# Tuning a nanobody against a clostridial diguanylate cyclase

A methionine wedged between two aspartates marks this site on a diguanylate cyclase from Clostridia, placing a greasy side chain in the middle of an acidic loop.

Target sequence: MKETLKDLKERRSVRAYKAEQIKDEELEQVLEAGLWAPSGMGQQPVVFVAVQDPETREQLRKMNASIMGDPDMDPFYGAPTIVVVLADTGRPTYVEDGSLAMGNLMNAAQAVGLGSCWIHRAKEEFESEEGKKLLEKWGLGENYAGVGHCALGYADGEKPAAKERREGRIIRV

Starting nanobody: QLQLVESGGGLVQAGGSMRLSCAASRNIEDYKIGWHRQAPGKQRELVAKIWAAQTKYADSVKGRFTISRDNTKNTVYLQMNSLKVEDTAVYYCAAVFSDSPERYWGQGTQVTVSS

Here is the predicted structure of the unmutated complex.
């Protein structure tokens, strides 16, 4: 089996991470894979903000946890790196484009030996006044929307077992 | 459709220990699970909650109560140590799926702590 096909099947959502920060080269490889995701008309509307700064991570944790209704939880599962996936809303396919990029990030994380997980509520975060200020601080305009977060880190413990694939989901015509 | 059934309540002397169980009718791995309690004449209050590997506790029970889960048995536990008369209440298990506004409740189990 090709290495890529193995990684696509072996990737799991990891919900517990070691505190140790990932290496720069690991982050760079994951981000590059995200840049190579396909997009509508090849317009590349997706931007990645790699958050490793503890103060910024805590700000995102607070925002996300507040939206979730559990302000004392860590929705990022302790992951030391959060990649925020944003997209230019001027593209009608911006959600699809950002979602494909999320898929590339997570599969590349698997390929380089990292755990990853999609964390919701990016849309709501960056529609808020605090989130709009973050976009401005990052040099991004109000035309950008949050699509998702990719939590990244070293898995703490064994990764989850794969569930059996449900039957009947491939129909050939 | 998720059903929750509490067990393990009863009468215990102050300073004693008790373990409550919450059995779920299906896999609860993706749920936020909490124990709440309602003393006579009081509002229902959160006691402990668990989500993935994260736990949180009400200040009144920190260091005395421990929430845990066994996903293979679809069961959540509340270990209660150093019980006080003030812990007397009906204890309820509750489950919430991710961001859903819907909350599933068990029927409750009585815990009575005598002095």
């Amino acid at each position: 089996m090709k290495e890529t096909l193995k990684d696509l099947k072996e990737r799991r959502s990891v919900r517990a991470y070691k505190a140790e920060q990932i290496k720069d080269e690991e982050l760079e490889q994951v981000l590059e894979a995200g840049l190579w995701a396909p997009s509508g008309m090849g317009q590349q509307p997706v931007v990645f903000v790699a958050v490793q700064d503890p103060e910024t991570r805590e700000q995102l944790r607070k925002m996300n946890a507040s939206i979730m209704g559990d302000p004392d939880m860590d929705p990022f599962y302790g992951a030391p790196t959060i990649v925020v996936v944003l997209a230019d809303t001027g593209r009608p396919t911006y959600v699809e484009d950002g979602s494909l990029a999320m898929g590339n990030l997570m599969n590349a994380a698997q390929a380089v030996g990292l755990g990853s997980c999609w964390i919701h509520r990016a849309k709501e975060e960056f529609e808020s006044e605090e989130g709009k200020k973050l976009l401005e601080k990052w040099g991004l305009g109000e035309n950008y929307a949050g699509v998702g977060h990719c939590a990244l880190g070293y898995a703490d413990g064994e990764k989850p077992a794969a569930k059996e694939r449900r039957e009947g989901r491939i129909i050939r015509v | 459709q998720l059903q929750l059934v509490e067990s393990g309540g009863g009468l215990v002397q102050a300073g004693g220990s008790m373990r409550l169980s919450c059995a779920a009718s299906r896999n609860i791995e993706d749920y936020k699970i909490g124990w709440h309690r309602q003393a006579p004449g009081k509002q229902r209050e959160l006691v402990a909650k668990i989500w993935a590997a994260q736990t949180k506790y009400a200040d009144s029970v920190k260091g005395r109560f421990t929430i845990s889960r066994d996903n293979t048995k679809n069961t959540v536990y509340l270990q209660m140590n150093s019980l006080k008369v003030e812990d007397t209440a009906v204890y309820y298990c509750a489950a919430v799926f991710s961001d859903s506004p819907e909350r599933y409740w068990g029927q409750g189990t009585q815990v009575t702590v005598s002095s």

Every structure here is predicted, and every shift in binding is a computational model's judgement rather than a measurement. Numbering is sequential along each chain, without an antibody scheme.

At the start, the binder's CDR2 loop surrounds that methionine, target Met73, with Lys49, Trp51, Gln54 and Lys56. Each candidate changes the incumbent, the best binder so far, and its changes carry forward only if it takes over.

## 1. p.Lys56Ile

Binder Lys56 rests against target Asp72 and Met73 and hydrogen-bonds to the Asp72 backbone. With isoleucine, predicted binding is about the same, so the incumbent stays. Ile56 loses the hydrogen bond but keeps both packing contacts, which may be enough here.

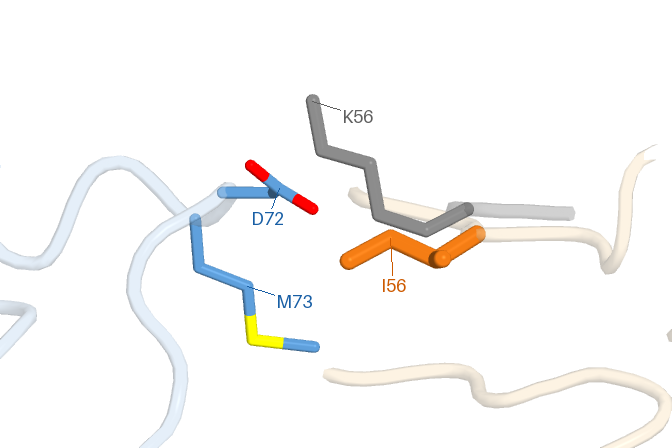
The p.Lys56Ile change beside target Asp72 and Met73, with the old side chain gray, the new one orange and target residues blue. Only one of the repeated predictions is pictured each time, with dashes for its possible hydrogen bonds; the text follows the consensus of the predictions, so the two can differ.

## 2. p.Ser98Ala/p.Pro101Lys

Neither Ser98 nor Pro101, in the binder's CDR3, touches the target consistently. The candidate is predicted to bind better and becomes the incumbent. Ala98 only grazes target Met68 and Lys101 finds no lasting partner, so the contacts do little to explain the gain.

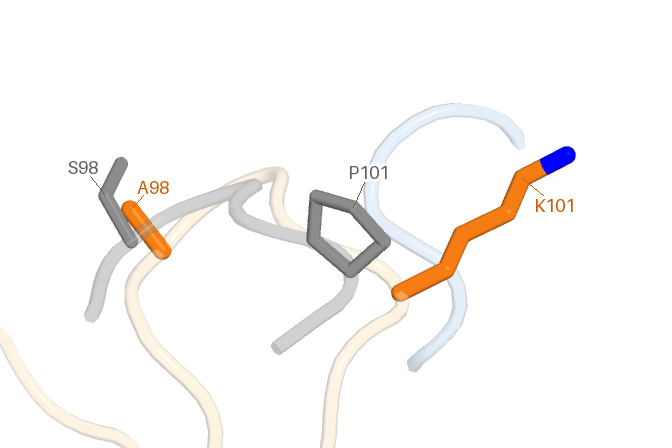
The p.Ser98Ala/p.Pro101Lys changes, with no target residue near enough to draw.

## 3. p.Ala52Tyr

The binder's small Ala52 sits against target Tyr77. Tyrosine here is predicted to bind better and is carried forward. It keeps that contact and also reaches target Arg15, packing against it and forming a hydrogen bond. The ring probably fills space that alanine leaves empty.

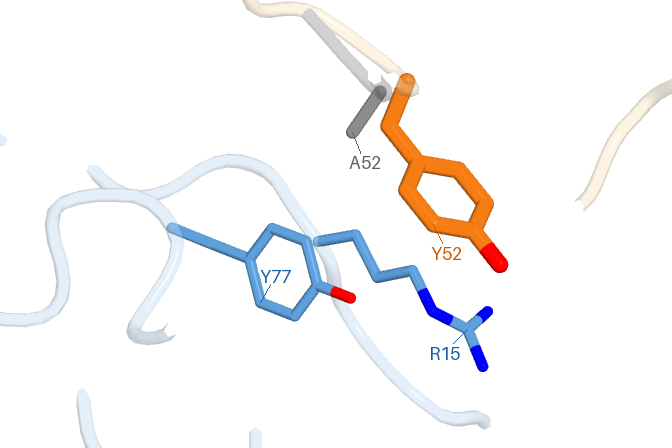
The p.Ala52Tyr change with target Arg15 and Tyr77.

## 4. p.Lys49Leu/p.Lys56His

Binder Lys49 forms salt bridges with target Asp70 and Asp72, binder Lys56 bonds to the Asp72 backbone, and both touch target Met73. Replacing the pair makes predicted binding worse. Leu49 retains only Met73, while His56 just brushes Asp72 and Met73. Losing positive charge beside an acidic loop is a likely cause, though neither change is isolated.

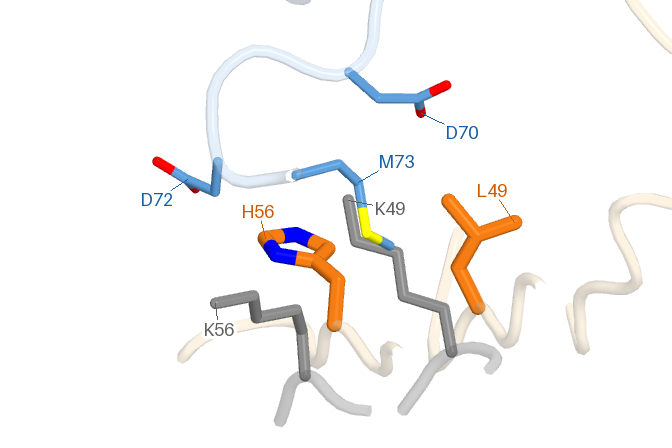
The p.Lys49Leu/p.Lys56His changes with target Asp70, Asp72 and Met73.

## 5. p.Lys56Ile/p.Asp99Gln

Binder Lys56 contacts target Asp72 and Met73, while binder Asp99 forms a salt bridge with target Arg121. This candidate is predicted to bind worse. Ile56 still packs, but Gln99 has no stable partner. Binder Lys49 also loses its bridge to Asp72, and binder Gln54 its contact with Met73. Since Ile56 alone is neutral in an earlier background, suspicion falls on giving up Arg121 for nothing in return.

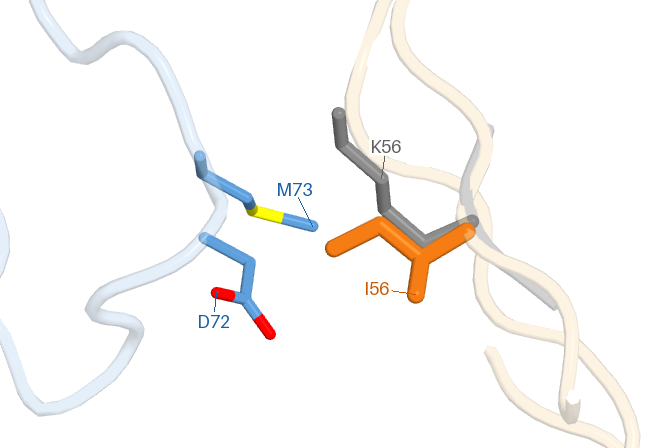
The p.Lys56Ile change with target Asp72 and Met73.

## 6. p.Gln54Trp

Binder Gln54 lies against target Met73 and Asp74, hydrogen-bonding to the Asp74 backbone. With tryptophan, the design is predicted to bind far worse. The pose shifts, and Trp54 meets target Asp70 and Met73. Binder Lys32 gains a bond to the target's Met68 backbone, but binder Lys49 loses Asp72 and Met73, and binder Trp51 loses target Pro75. The bulky ring seems unable to fit where glutamine does.

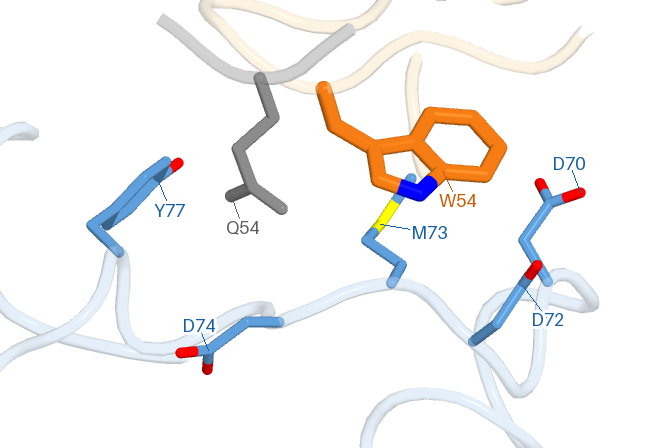
The p.Gln54Trp change among target Asp70, Asp72, Met73, Asp74 and Tyr77.

## 7. p.Tyr52Met

Binder Tyr52 packs against target Arg15 and Tyr77 and hydrogen-bonds to the arginine. Predicted binding is far worse with methionine. Met52 touches both residues but lacks the bond, and a flexible chain is probably a poor substitute for a flat, rigid ring.

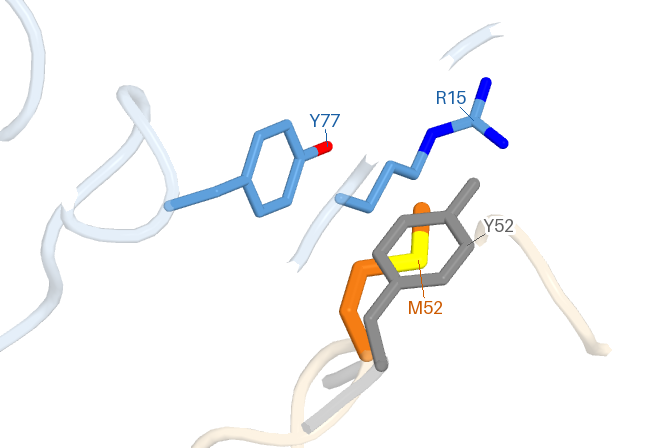
The p.Tyr52Met change with target Arg15 and Tyr77.

## 8. p.Tyr52Asp

The same binder tyrosine, beside target Arg15 and Tyr77, now becomes aspartate. The candidate is predicted to bind far worse. No reliable pose emerges, so new contacts cannot be read. A charge complementary to arginine apparently cannot replace the ring's broad surface.

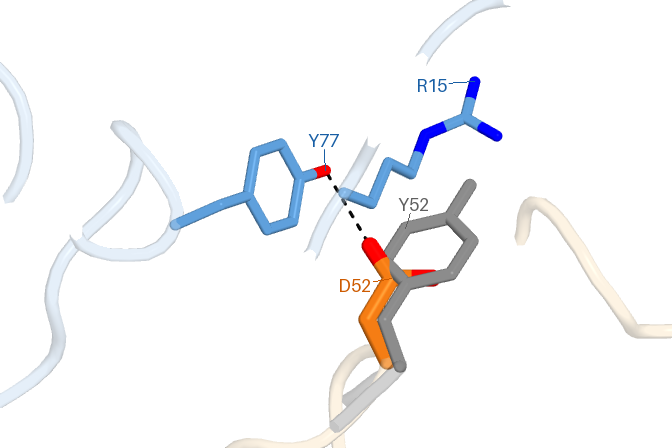
The p.Tyr52Asp change with target Arg15 and Tyr77.

## 9. p.Lys32Ile/p.Thr55Ile/p.Asp99Leu/p.Ser100Thr

Binder Lys32 and Asp99 form salt bridges with target Asp70 and Arg121 respectively, while binder Thr55 and Ser100 have no regular partners. The combination is predicted to bind better and becomes the incumbent.

Ile32 now packs against Asp70 and Leu99 against target His120, while Ile55 and Thr100 stay unengaged. Binder Ala98 and Lys101 settle onto target Met68, and Lys101 hydrogen-bonds to the target's Ile67 backbone. A closer CDR3 fit may outweigh the lost salt bridges, but no single change can take the credit.

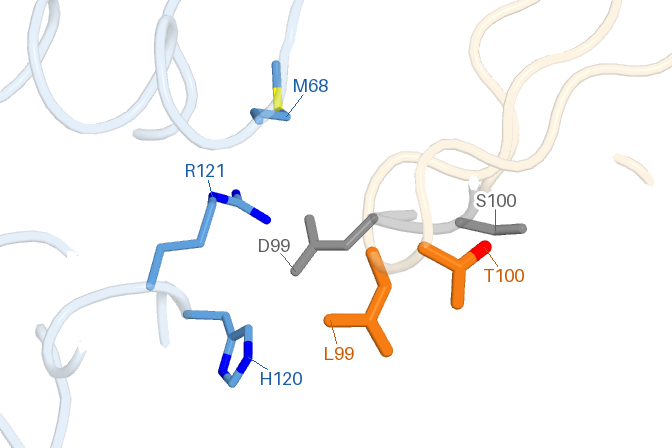
The p.Asp99Leu/p.Ser100Thr changes with target Met68, His120 and Arg121.

## 10. p.Arg103Lys

Binder Arg103 makes no persistent contact with the target. Lysine leaves predicted binding essentially unchanged, and the incumbent stands. Lys103 is equally unengaged, which probably explains the tolerance, although binder Lys56 stops packing against target Asp72.

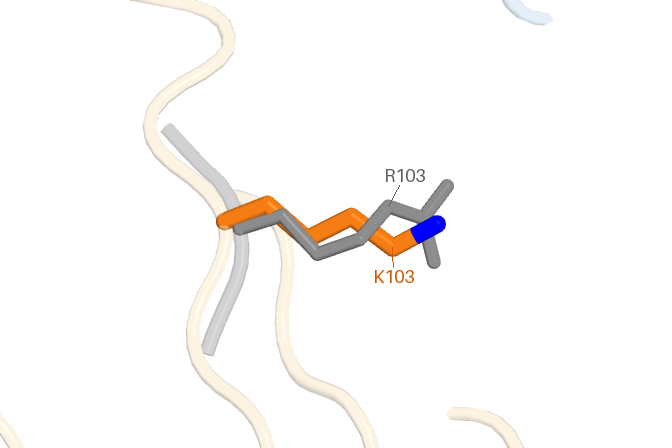
The p.Arg103Lys change, with no target residue near enough to draw.

## 11. p.Lys56Val/p.Lys101Leu

Both binder lysines hydrogen-bond to the target backbone, Lys56 at Asp72 and Lys101 at Ile67. The model predicts worse binding for this pair. The replacements preserve the packing, but their side chains cannot donate hydrogen bonds. That loss plausibly outweighs gains elsewhere: binder Ile32 meets target Met68, binder Tyr52 regains a bond to target Arg15 that the incumbent lacks, and the binder's Ala98 backbone bonds to target Arg121.

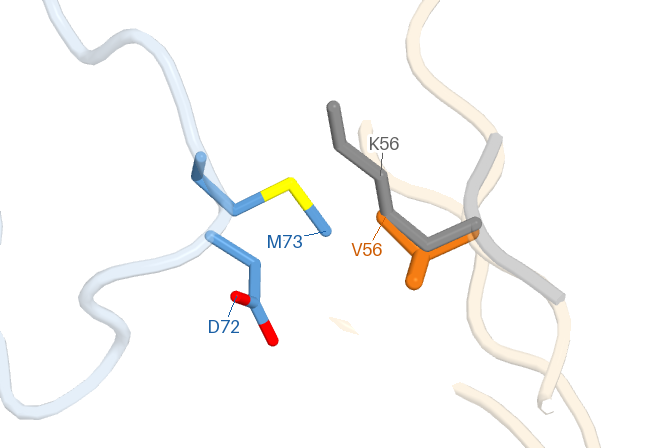
The p.Lys56Val change with target Asp72 and Met73.

## 12. p.Tyr52Gly

In the incumbent, binder Tyr52 leans on target Arg15 and Tyr77. The glycine variant is predicted to bind far worse. Gly52 holds neither residue. Because this incumbent already lacks the Arg15 hydrogen bond, the result points to the ring's packing, though added backbone flexibility may contribute.

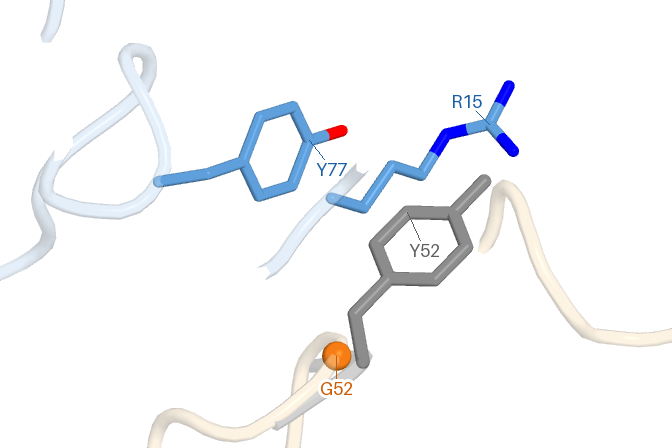
The p.Tyr52Gly change with target Arg15 and Tyr77.

## 13. p.Lys101Val

Binder Lys101 lies along target Met68 and bonds to the target's Ile67 backbone. With valine, predicted binding is worse. Val101 keeps the packing and loses the bond, suggesting that lysine's reach and polar tip matter here.

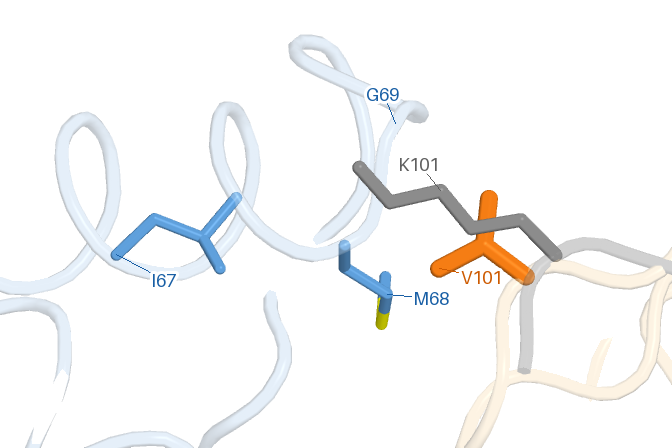
The p.Lys101Val change with target Ile67, Met68 and Gly69.

## 14. p.Phe97Asp

Binder Phe97 has no regular partner on the target. The candidate is predicted to bind about as well as the incumbent, which stays. Asp97 also remains unengaged, and a new bond from the binder's Ala98 backbone to target Arg121 brings no evident benefit.

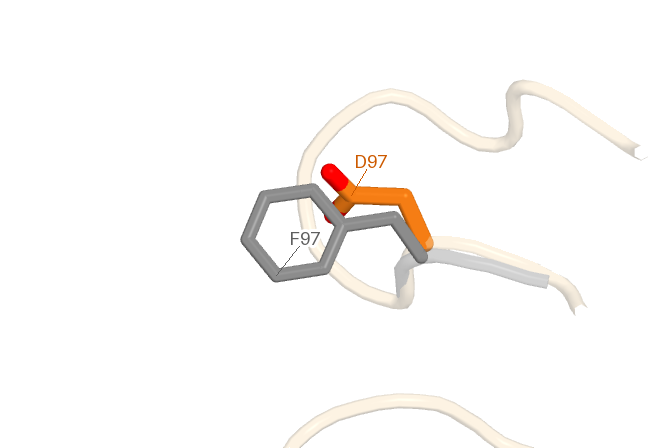
The p.Phe97Asp change, with no target residue near enough to draw.

## 15. p.Lys49Leu/p.Lys56Ser

Between them, binder Lys49 and Lys56 hold target Asp70, Asp72 and Met73. This replacement is predicted to bind far worse. Leu49 keeps only Met73, and Ser56 scarcely reaches Asp72 and Met73. As in candidate 4, the likely cost is losing salt bridges, a backbone bond and packing together.

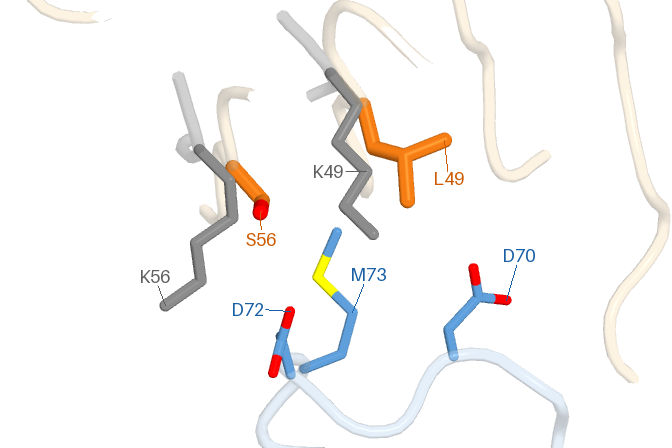
The p.Lys49Leu/p.Lys56Ser changes with target Asp70, Asp72 and Met73.

## 16. p.Gln54Lys

Binder Gln54 touches target Met73 and Asp74 and bonds to the latter's backbone. Lysine makes predicted binding far worse, and the binder can no longer be placed with confidence. Together with the tryptophan result, this suggests that glutamine's size and bonding geometry matter more than positive charge.

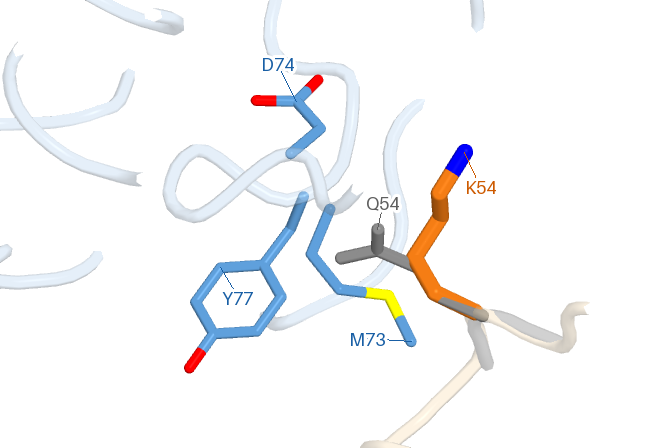
The p.Gln54Lys change with target Met73, Asp74 and Tyr77.

## 17. p.Lys49Tyr/p.Tyr52Phe/p.Ala53Ile/p.Ala98Met

Binder Lys49 bridges target Asp70 and Asp72, and binder Tyr52 meets target Arg15 and Tyr77. Binder Ala53 grazes target Arg15 and Ala16, and binder Ala98 rests on target Met68. The candidate is predicted to bind far worse. No trustworthy pose remains, so lost salt bridges and crowding are only guesses, and no one change can be blamed.

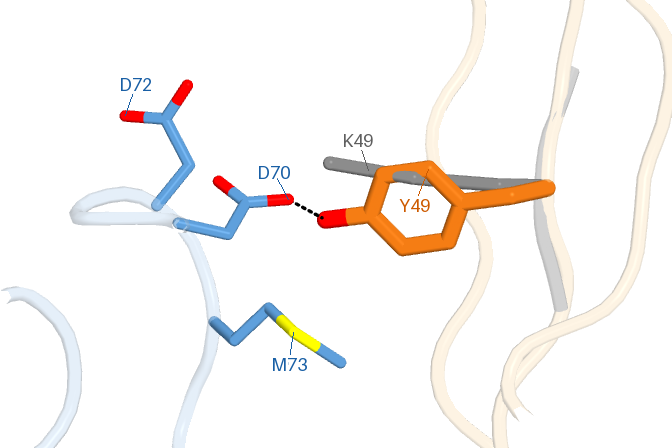
The p.Lys49Tyr change with target Asp70, Asp72 and Met73.

## The final design and what the target wants

Candidate 9 is the overall best, carrying p.Lys32Ile/p.Ala52Tyr/p.Thr55Ile/p.Ser98Ala/p.Asp99Leu/p.Ser100Thr/p.Pro101Lys. It is predicted to bind far better than the start, with moderate confidence in the modelled interface.

Final nanobody: QLQLVESGGGLVQAGGSMRLSCAASRNIEDYIIGWHRQAPGKQRELVAKIWYAQIKYADSVKGRFTISRDNTKNTVYLQMNSLKVEDTAVYYCAAVFALTKERYWGQGTQVTVSS

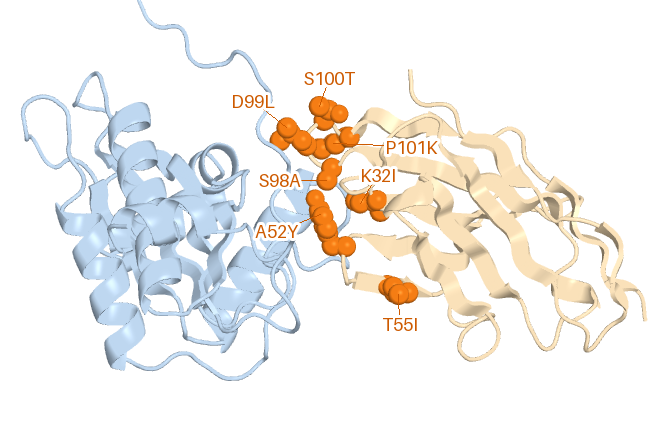
The final complex, with the target pale blue, the binder pale orange and side chains that differ from the start as orange spheres.

The predictions favor an interface carried by the binder's CDR2: positive Lys49 between target Asp70 and Asp72, aromatic Tyr52 against target Arg15 and Tyr77, and the Gln54 amide at the target's Asp74 backbone. Binder Trp51 spans target Met68, Met73, Pro75 and Tyr77, though it is never varied. Binder position 56 suits lysine and tolerates isoleucine as a lone change.

Around this core, the predictions favor binder Lys101 reaching the target's Ile67 backbone, along with nonpolar Ile32, Ala98 and Leu99, which are supported only in combination with other changes. They argue against removing the binder's ring at 52, putting tryptophan or lysine at 54, replacing Lys49 and Lys56 together, or trading Lys101 for a purely hydrophobic side chain.